# Editing a minibinder against Csm2

The target is the CRISPR system Cms protein Csm2 from Succinivibrio.

Target sequence: MAPNNYHNKGNYSQNRNDNSNRGFQNNKNGFAPKTVQSVPYKQLSDLNYVDTAEEVVKTLERDNKDKIKLTTSQIRNLLAMTSEILNKINSSKSAEETNPEISPAIVQYLNSFKIRSVYECGRTPSVKDFINKAHILEHLKEIKTMNDCELFCHYMEALVAYHRYQGGKD

Starting binder: QDFSVEELEAIDEMLDRIVELMSNGNEDDMKSFLKDNKGSPALQFIAKQIAQLAKEDDDDDDYEPDQFFRSLIRVYRSQ

Predicted complex (target, then binder):
């Protein structure tokens, strides 16, 4: 067989004029932006939240041995708060209302969750990576109804499940 | 403690402003923000919660809170 000069053609590369420098600031000194693989923000739904959680976990930062840097112990308090919120939702259900707006009590729990998230981002880089890539702060802003809140809690559960499935450590 | 809807919205708005400052603000912006909002019950509540969280985590020998959080805790203590 002839030598491998059939490689021919990288003729796909010139059809695209991609926006290559938006929203991200390079420090001087030729510091190249790290291409951070991330899942674009998308409103959660019953149909997408599991797949979204899986995709997010696949993007989490890894160390030089290809291990996910985030541990579940680093988000333990957020997970406990998620469980508390879900318990409050379940105890608040009314047969008369199918999807009421979240109560002030639930909003208070969500504010506490948001405060903890912000605090942990400032403390632990792997938690900051997680919160940013999972779009936690953005999803929190979209919670208006009890169904929205329950879906968010299930999204958090799915993130933890896939973290463990992908070899994440405690 | 029971917050009104308006108080809860004020807390959420204040948190959004804090997140923006942590992402894009410089030291002067942070100082101006804290000075301008010193009397805000929403900022005081957030600062109290951050101070409590930092105290819970202060079991490590080298833990230092983010500098914005140190300033925020100082706002709480000045009340």
């Amino acid at each position: 067989m002839a030598p491998n000069n059939y490689h021919n053609k990288g003729n796909y590369s010139q059809n695209r004029n991609d926006n290559s420098n938006r929203g991200f600031q390079n420090n001087k000194n030729g510091f190249a932006p790290k291409t951070v693989q991330s899942v674009p923000y998308k409103q959660l739904s019953d149909l997408n939240y599991v797949d979204t959680a899986e995709e997010v976990v696949k993007t989490l930062e890894r160390d030089n041995k290809d291990k996910i840097k985030l541990t579940t112990s680093q988000i333990r308090n957020l997970l406990a708060m998620t469980s508390e919120i879900l318990n409050k939702i379940n105890s608040s259900k009314s047969a008369e209302e199918t999807n009421p707006e979240i109560s002030p009590a639930i909003v208070q729990y969500l504010n506490s969750f948001k405060i903890r998230s912000v605090y942990e981002c400032g403390r632990t880089p792997s938690v900051k990576d997680f919160i940013n890539k999972a779009h936690i702060l953005e999803h929190l802003k979209e919670i208006k109804t009890m169904n929205d809140c329950e879906l968010f809690c299930h999204y958090m559960e799915a993130l933890v499940a896939y973290h463990r499935y992908q070899g994440g450590k405690d | 403690q029971d917050f009104s809807v308006e108080e809860l919205e004020a807390i959420d708005e204040m948190l959004d402003r804090i997140v923006e400052l942590m992402s894009n603000g410089n030291e002067d912006d942070m100082k101006s923000f804290l000075k301008d909002n010193k009397g805000s019950p929403a900022l005081q509540f957030i600062a109290k919660q951050i101070a409590q969280l930092a105290k819970e985590d202060d079991d490590d020998d080298d833990y230092e809170p983010d500098q914005f959080f140190r300033s925020l805790i100082r706002v709480y203590r000045s009340q």

All structures and binding effects here are computed, not measured.

## Trial 1: E64G

Does E64G make the starting binder grip more tightly or more loosely?

Prediction: More tightly.

The binder's loop residue E64 has no steady target contact, and glycine only grazes target R123. Its neighbour Y63, however, gains a backbone hydrogen bond to R123 and packs against target T124, while binder V19 reaches target V118. Glycine's flexibility may let the loop settle. This design becomes the baseline for further edits.

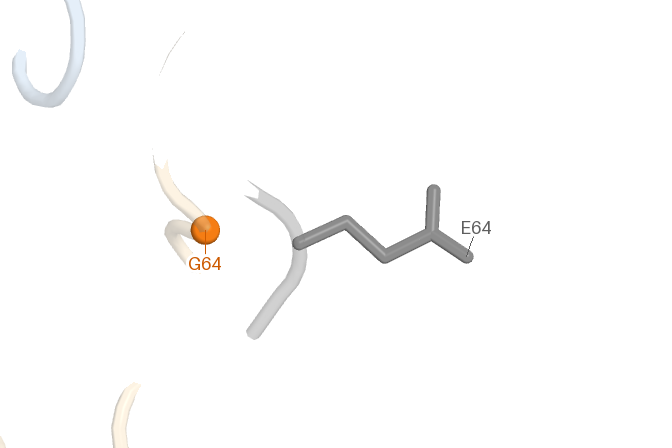
E64G, with no target residue near enough to draw; close-ups show old side chains in gray, new ones in orange and target residues in blue. Only one of the repeated predictions is pictured each time, with dashes for its possible hydrogen bonds; the discussion ignores those that don't recur across predictions.

## Trial 2: L53F

What does L53F do to binding?

Prediction: It leaves binding essentially unaltered.

In the binder's third helix, L53 rests against target R116 and Y119, and the larger ring also reaches I115. Binder D57 gains a salt bridge to R116 but loses its hydrogen bond to Y119. Gains and losses may cancel, and the baseline stands.

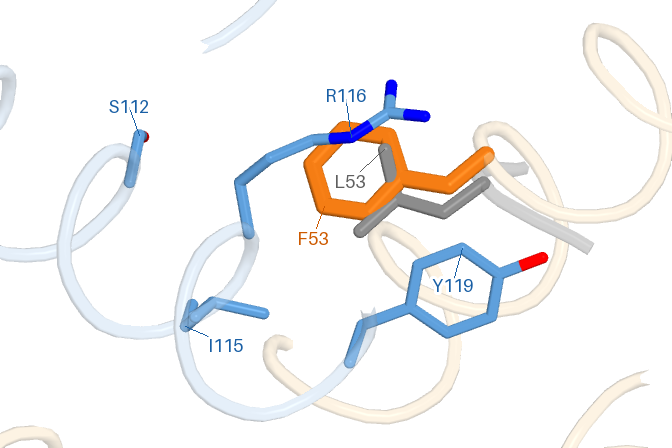
L53F beside target S112, I115, R116 and Y119.

## Trial 3: V19L

Is the V19L variant better, worse or equivalent?

Prediction: A worse binder.

Leucine keeps this first-helix position's contacts with target V118 and L137 and adds K114, but binder Y63 loses its backbone hydrogen bond. The longer side chain may disturb an already snug fit, so V19 stays.

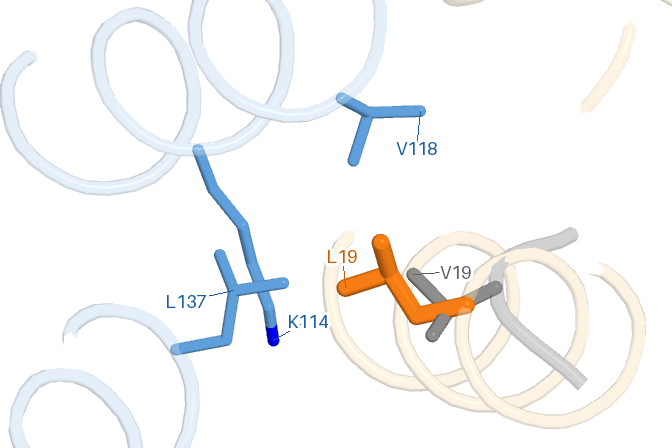
V19L with target K114, V118 and L137.

## Trial 4: I11L+Q49H+P65D

How does I11L+Q49H+P65D stack up against the baseline?

Prediction: Far behind it.

In the first helix, L11 sits more firmly against target N111. In the third, H49 adds target S112 to its I115 contact. Loop residue 65 loses touch with target Y119, and binder E56 loses its salt bridge to target R116. This trial cannot apportion blame, and all three edits are dropped.

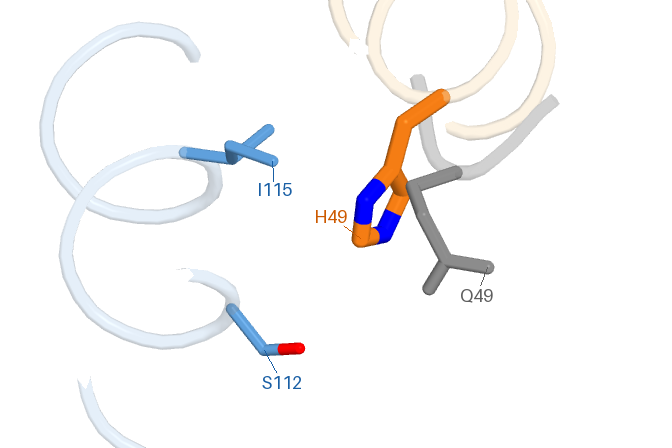
Q49H next to target S112 and I115.

## Trial 5: P65D

With P65D alone, how does the binder compare?

Prediction: It binds worse than the baseline.

The binder's proline lies against target Y119, whereas aspartate finds no steady partner. The pose shifts, and binder D16 loses its salt bridge to target K141. A rigid, nonpolar ring probably suits the tyrosine better than a charge does, and P65 stays. The setback is smaller than in trial 4, suggesting the other edits there added to it.

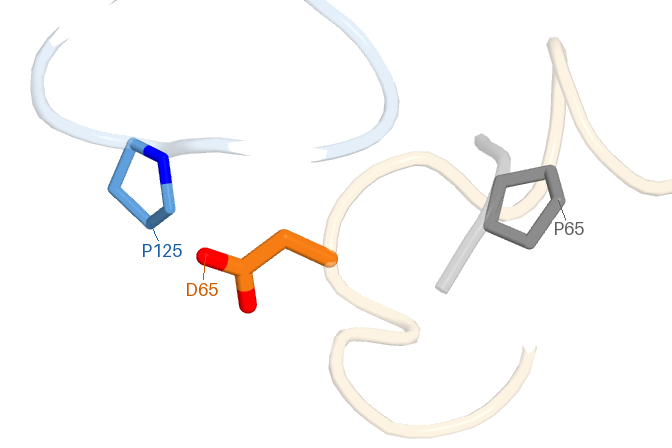
P65D near target P125, with the old binder overlaid on the new pose.

## Trial 6: M22F+I46V+F69W

How does M22F+I46V+F69W affect the favourability of binding?

Prediction: It goes down.

Binder residue 22 trades target V118 for C121, G122 and K128. In the fourth helix, W69 keeps target V118 and Y119, adds G122 and hydrogen-bonds to Y119's backbone. In the third, V46 and I50 both lose touch with target I115. Thinner nonpolar cover may outweigh the gains, though no edit is isolated. None is kept.

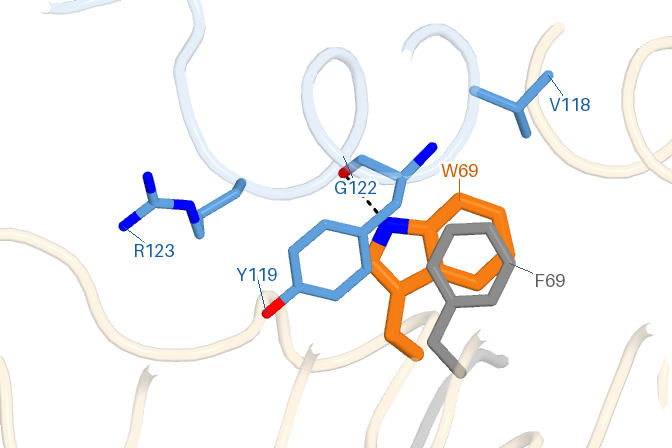
F69W among target V118, Y119, G122 and R123.

## Trial 7: L53F+Y63D+D66P

Does L53F+Y63D+D66P tighten or loosen binding?

Prediction: Neither; it binds about as well.

F53 again reaches target I115. In the binder's loop, D63 gives up tyrosine's contacts with target R123, T124 and P125, while P66 adds R123 to its G122 contact. Either Y63 is dispensable or the other edits compensate. The baseline is unchanged.

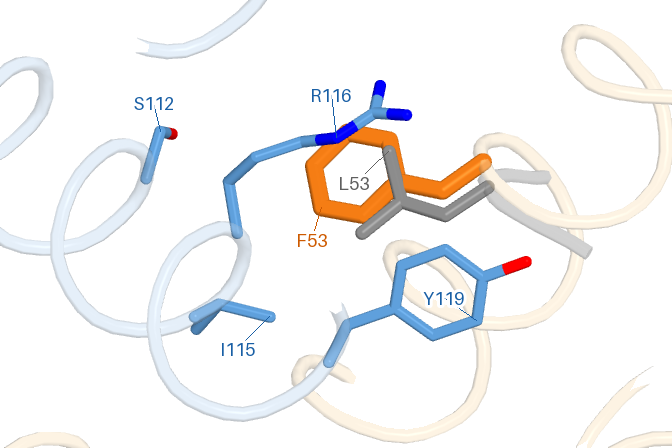
L53F with target S112, I115, R116 and Y119.

## Trial 8: L8H+L15Y+I50G

What is the consequence of L8H+L15Y+I50G?

Prediction: Greatly reduced binding.

In the baseline, binder L8 touches target P104, V107 and Q108, L15 touches K114 and I115, and I50 touches I115 and Y119. The variant yields no reliable pose, so its contacts cannot be read. Bulkier, more polar rings and a helix-weakening glycine could each contribute. It is set aside.

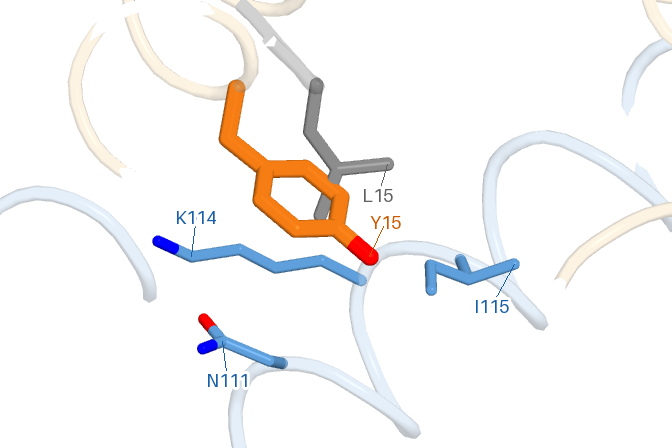
L15Y with target N111, K114 and I115.

## Trial 9: F3Y

Does F3Y make a better, worse or equivalent binder?

Prediction: An equivalent one.

Either ring on the binder's opening loop leans against target Q108. The pose moves and binder Q1 loses its backbone hydrogen bond to Q108. The added hydroxyl brings no evident benefit, so F3 remains.

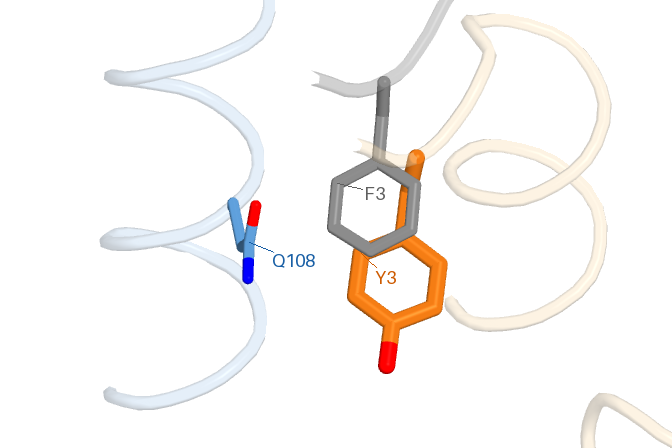
F3Y beside target Q108.

## Trial 10: L8Y+D16Q+D57L

Where does L8Y+D16Q+D57L stand against the baseline?

Prediction: Well behind it.

Binder Y8 hydrogen-bonds to target Q108 but leaves P104. Q16 forfeits salt bridges to target K114 and K141. L57 escapes the like charge of target E120 but loses the hydrogen bond to Y119 and salt bridge to R123, which binder D59 takes over. Removing acids opposite a basic surface is a plausible cause, though not separable from L8Y. All are discarded.

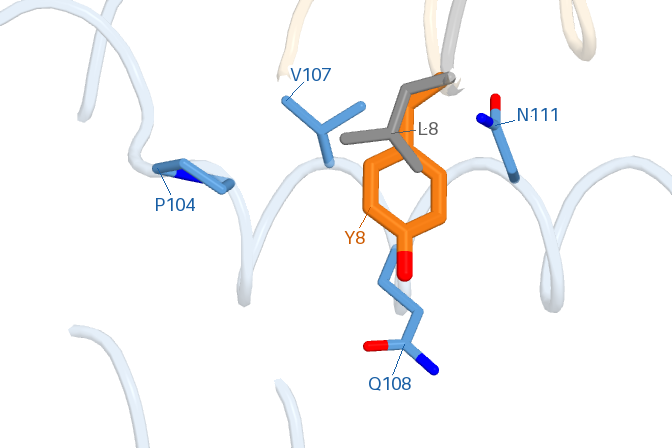
L8Y among target P104, V107, Q108 and N111.

## Trial 11: I11T

Following I11T, how does the binder compare?

Prediction: It binds less well.

Both side chains merely brush target N111, so the contacts do not explain the result. Threonine is more polar and less comfortable in a helix, which might unsettle the binder itself. I11 stays.

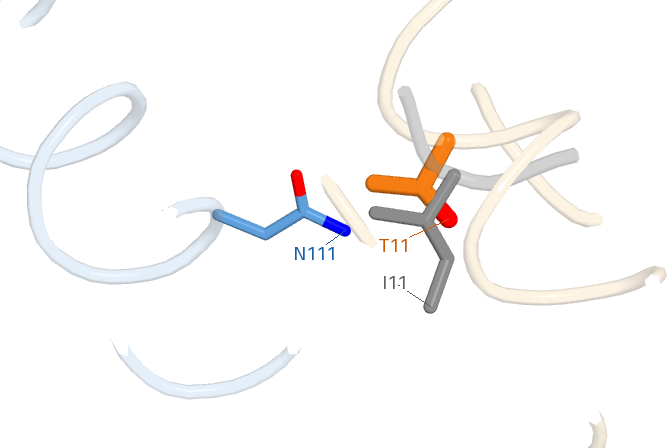
I11T near target N111.

## Trial 12: Y63F+G64P+P65A

Does binding become more or less favourable with Y63F+G64P+P65A?

Prediction: Less favourable.

Binder F63 still touches target R123 but loses the backbone hydrogen bond, along with T124 and P125. P64 has no steady contact, and A65 lets go of target Y119. The outcome fits a loop that prefers glycine followed by proline, without singling out an edit. The baseline keeps its loop.

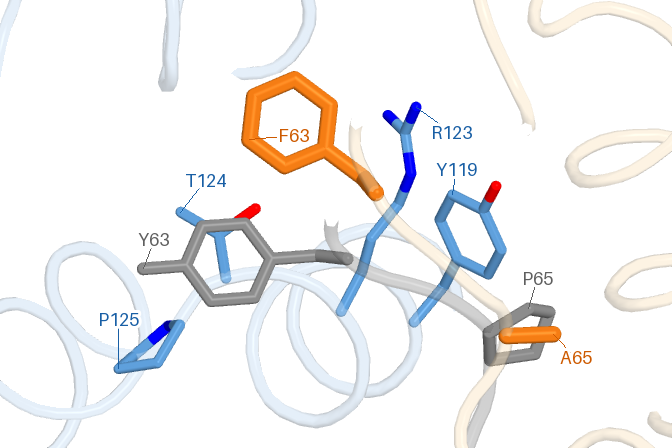
Y63F and P65A with target Y119, R123, T124 and P125.

## Trial 13: D61N

Is binding tighter or looser with D61N?

Prediction: About the same.

This binder loop residue exchanges a salt bridge to target R123 for glancing contact with R123 and T124, and Y63's backbone hydrogen bond disappears. Neither interaction seems essential, perhaps because binder D57 still pairs with the arginine. The edit is not adopted.

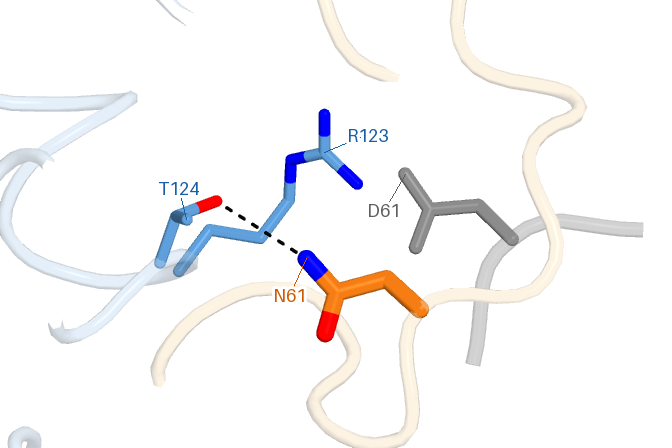
D61N near target R123 and T124, with the old binder overlaid on the new pose.

## Trial 14: L8I

What effect does L8I have?

Prediction: Reduced binding.

Isoleucine meets the same target residues as leucine: P104, V107 and Q108. The contacts offer no explanation, though branching close to the backbone may fit this part of the first helix poorly. The edit is dropped.

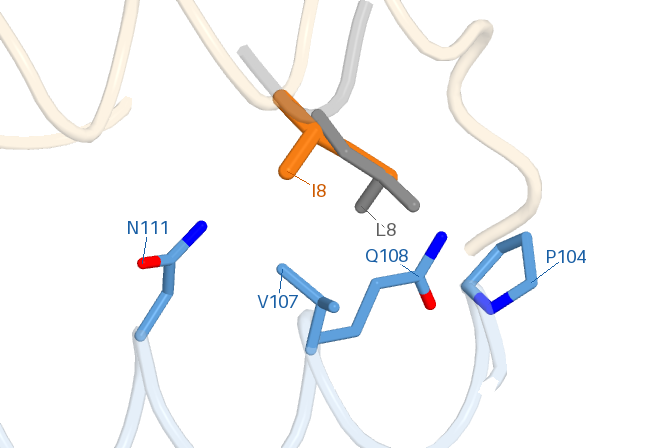
L8I against target P104, V107, Q108 and N111.

## Trial 15: L8N+G39D+L53F

Is the L8N+G39D+L53F variant better, worse or equivalent?

Prediction: A better binder.

Binder N8 keeps target V107, hydrogen-bonds to P104's backbone and makes a backbone hydrogen bond with N111. Loop residue 39 has no steady target contact before or after. F53 adds target I115, and binder Q49 hydrogen-bonds to target S112, as in trial 2.

Since L53F alone made little difference, asparagine's compact polar group is a tempting explanation, but G39D or the combination could be responsible. All three edits are carried forward.

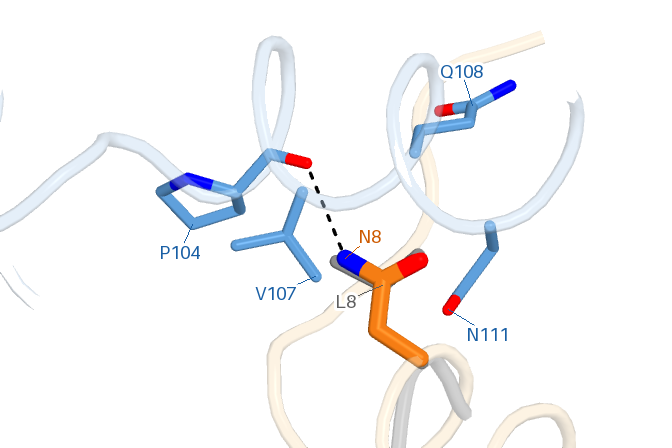
L8N with target P104, V107, Q108 and N111, the old binder overlaid on the new pose.

## The resulting design

The best design is E64G+L8N+G39D+L53F, predicted to bind better than the start, with a confidently modelled interface.

Final binder: QDFSVEENEAIDEMLDRIVELMSNGNEDDMKSFLKDNKDSPALQFIAKQIAQFAKEDDDDDDYGPDQFFRSLIRVYRSQ

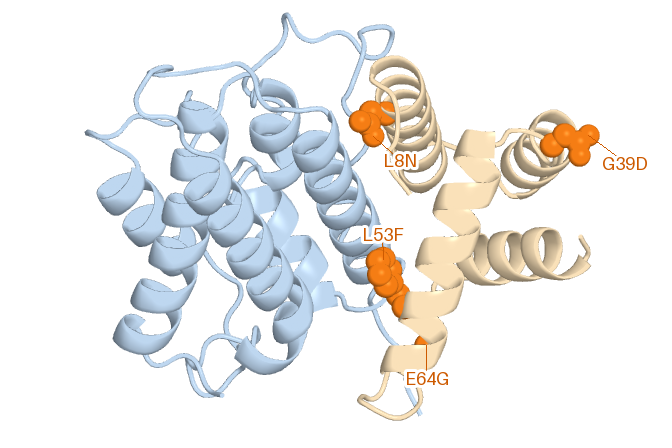
The final complex, with the target in pale blue, the binder in pale orange and changed side chains as orange spheres.

## What Csm2 wants from a binder

The predictions favor nonpolar cover over target I115, V118 and Y119, supplied by binder L15, V19, M22, F45, I46, I50, F53 and F69. Bigger is not automatically better: valine beats leucine at 19, and leucine and phenylalanine tie at 53.

Around that patch, the favored designs place acids opposite the target's basic residues: binder D12 and D16 face K114, D16 also reaches K141, and E56 and D57 face R116, with D57 also meeting R123. Binder D61's charge appears optional.

Near target R123, the predictions favor flexible glycine at binder position 64, followed by P65 resting on target Y119. Near target P104, they favor leucine at binder position 8, or hydrogen-bonding asparagine alongside G39D and L53F.

They argue against isoleucine at 8, threonine at 11 and aspartate at 65. Rings at 8 or 15, glycine at 50 and neutral residues at 16 and 57 also warrant caution, though these fared badly only in combinations.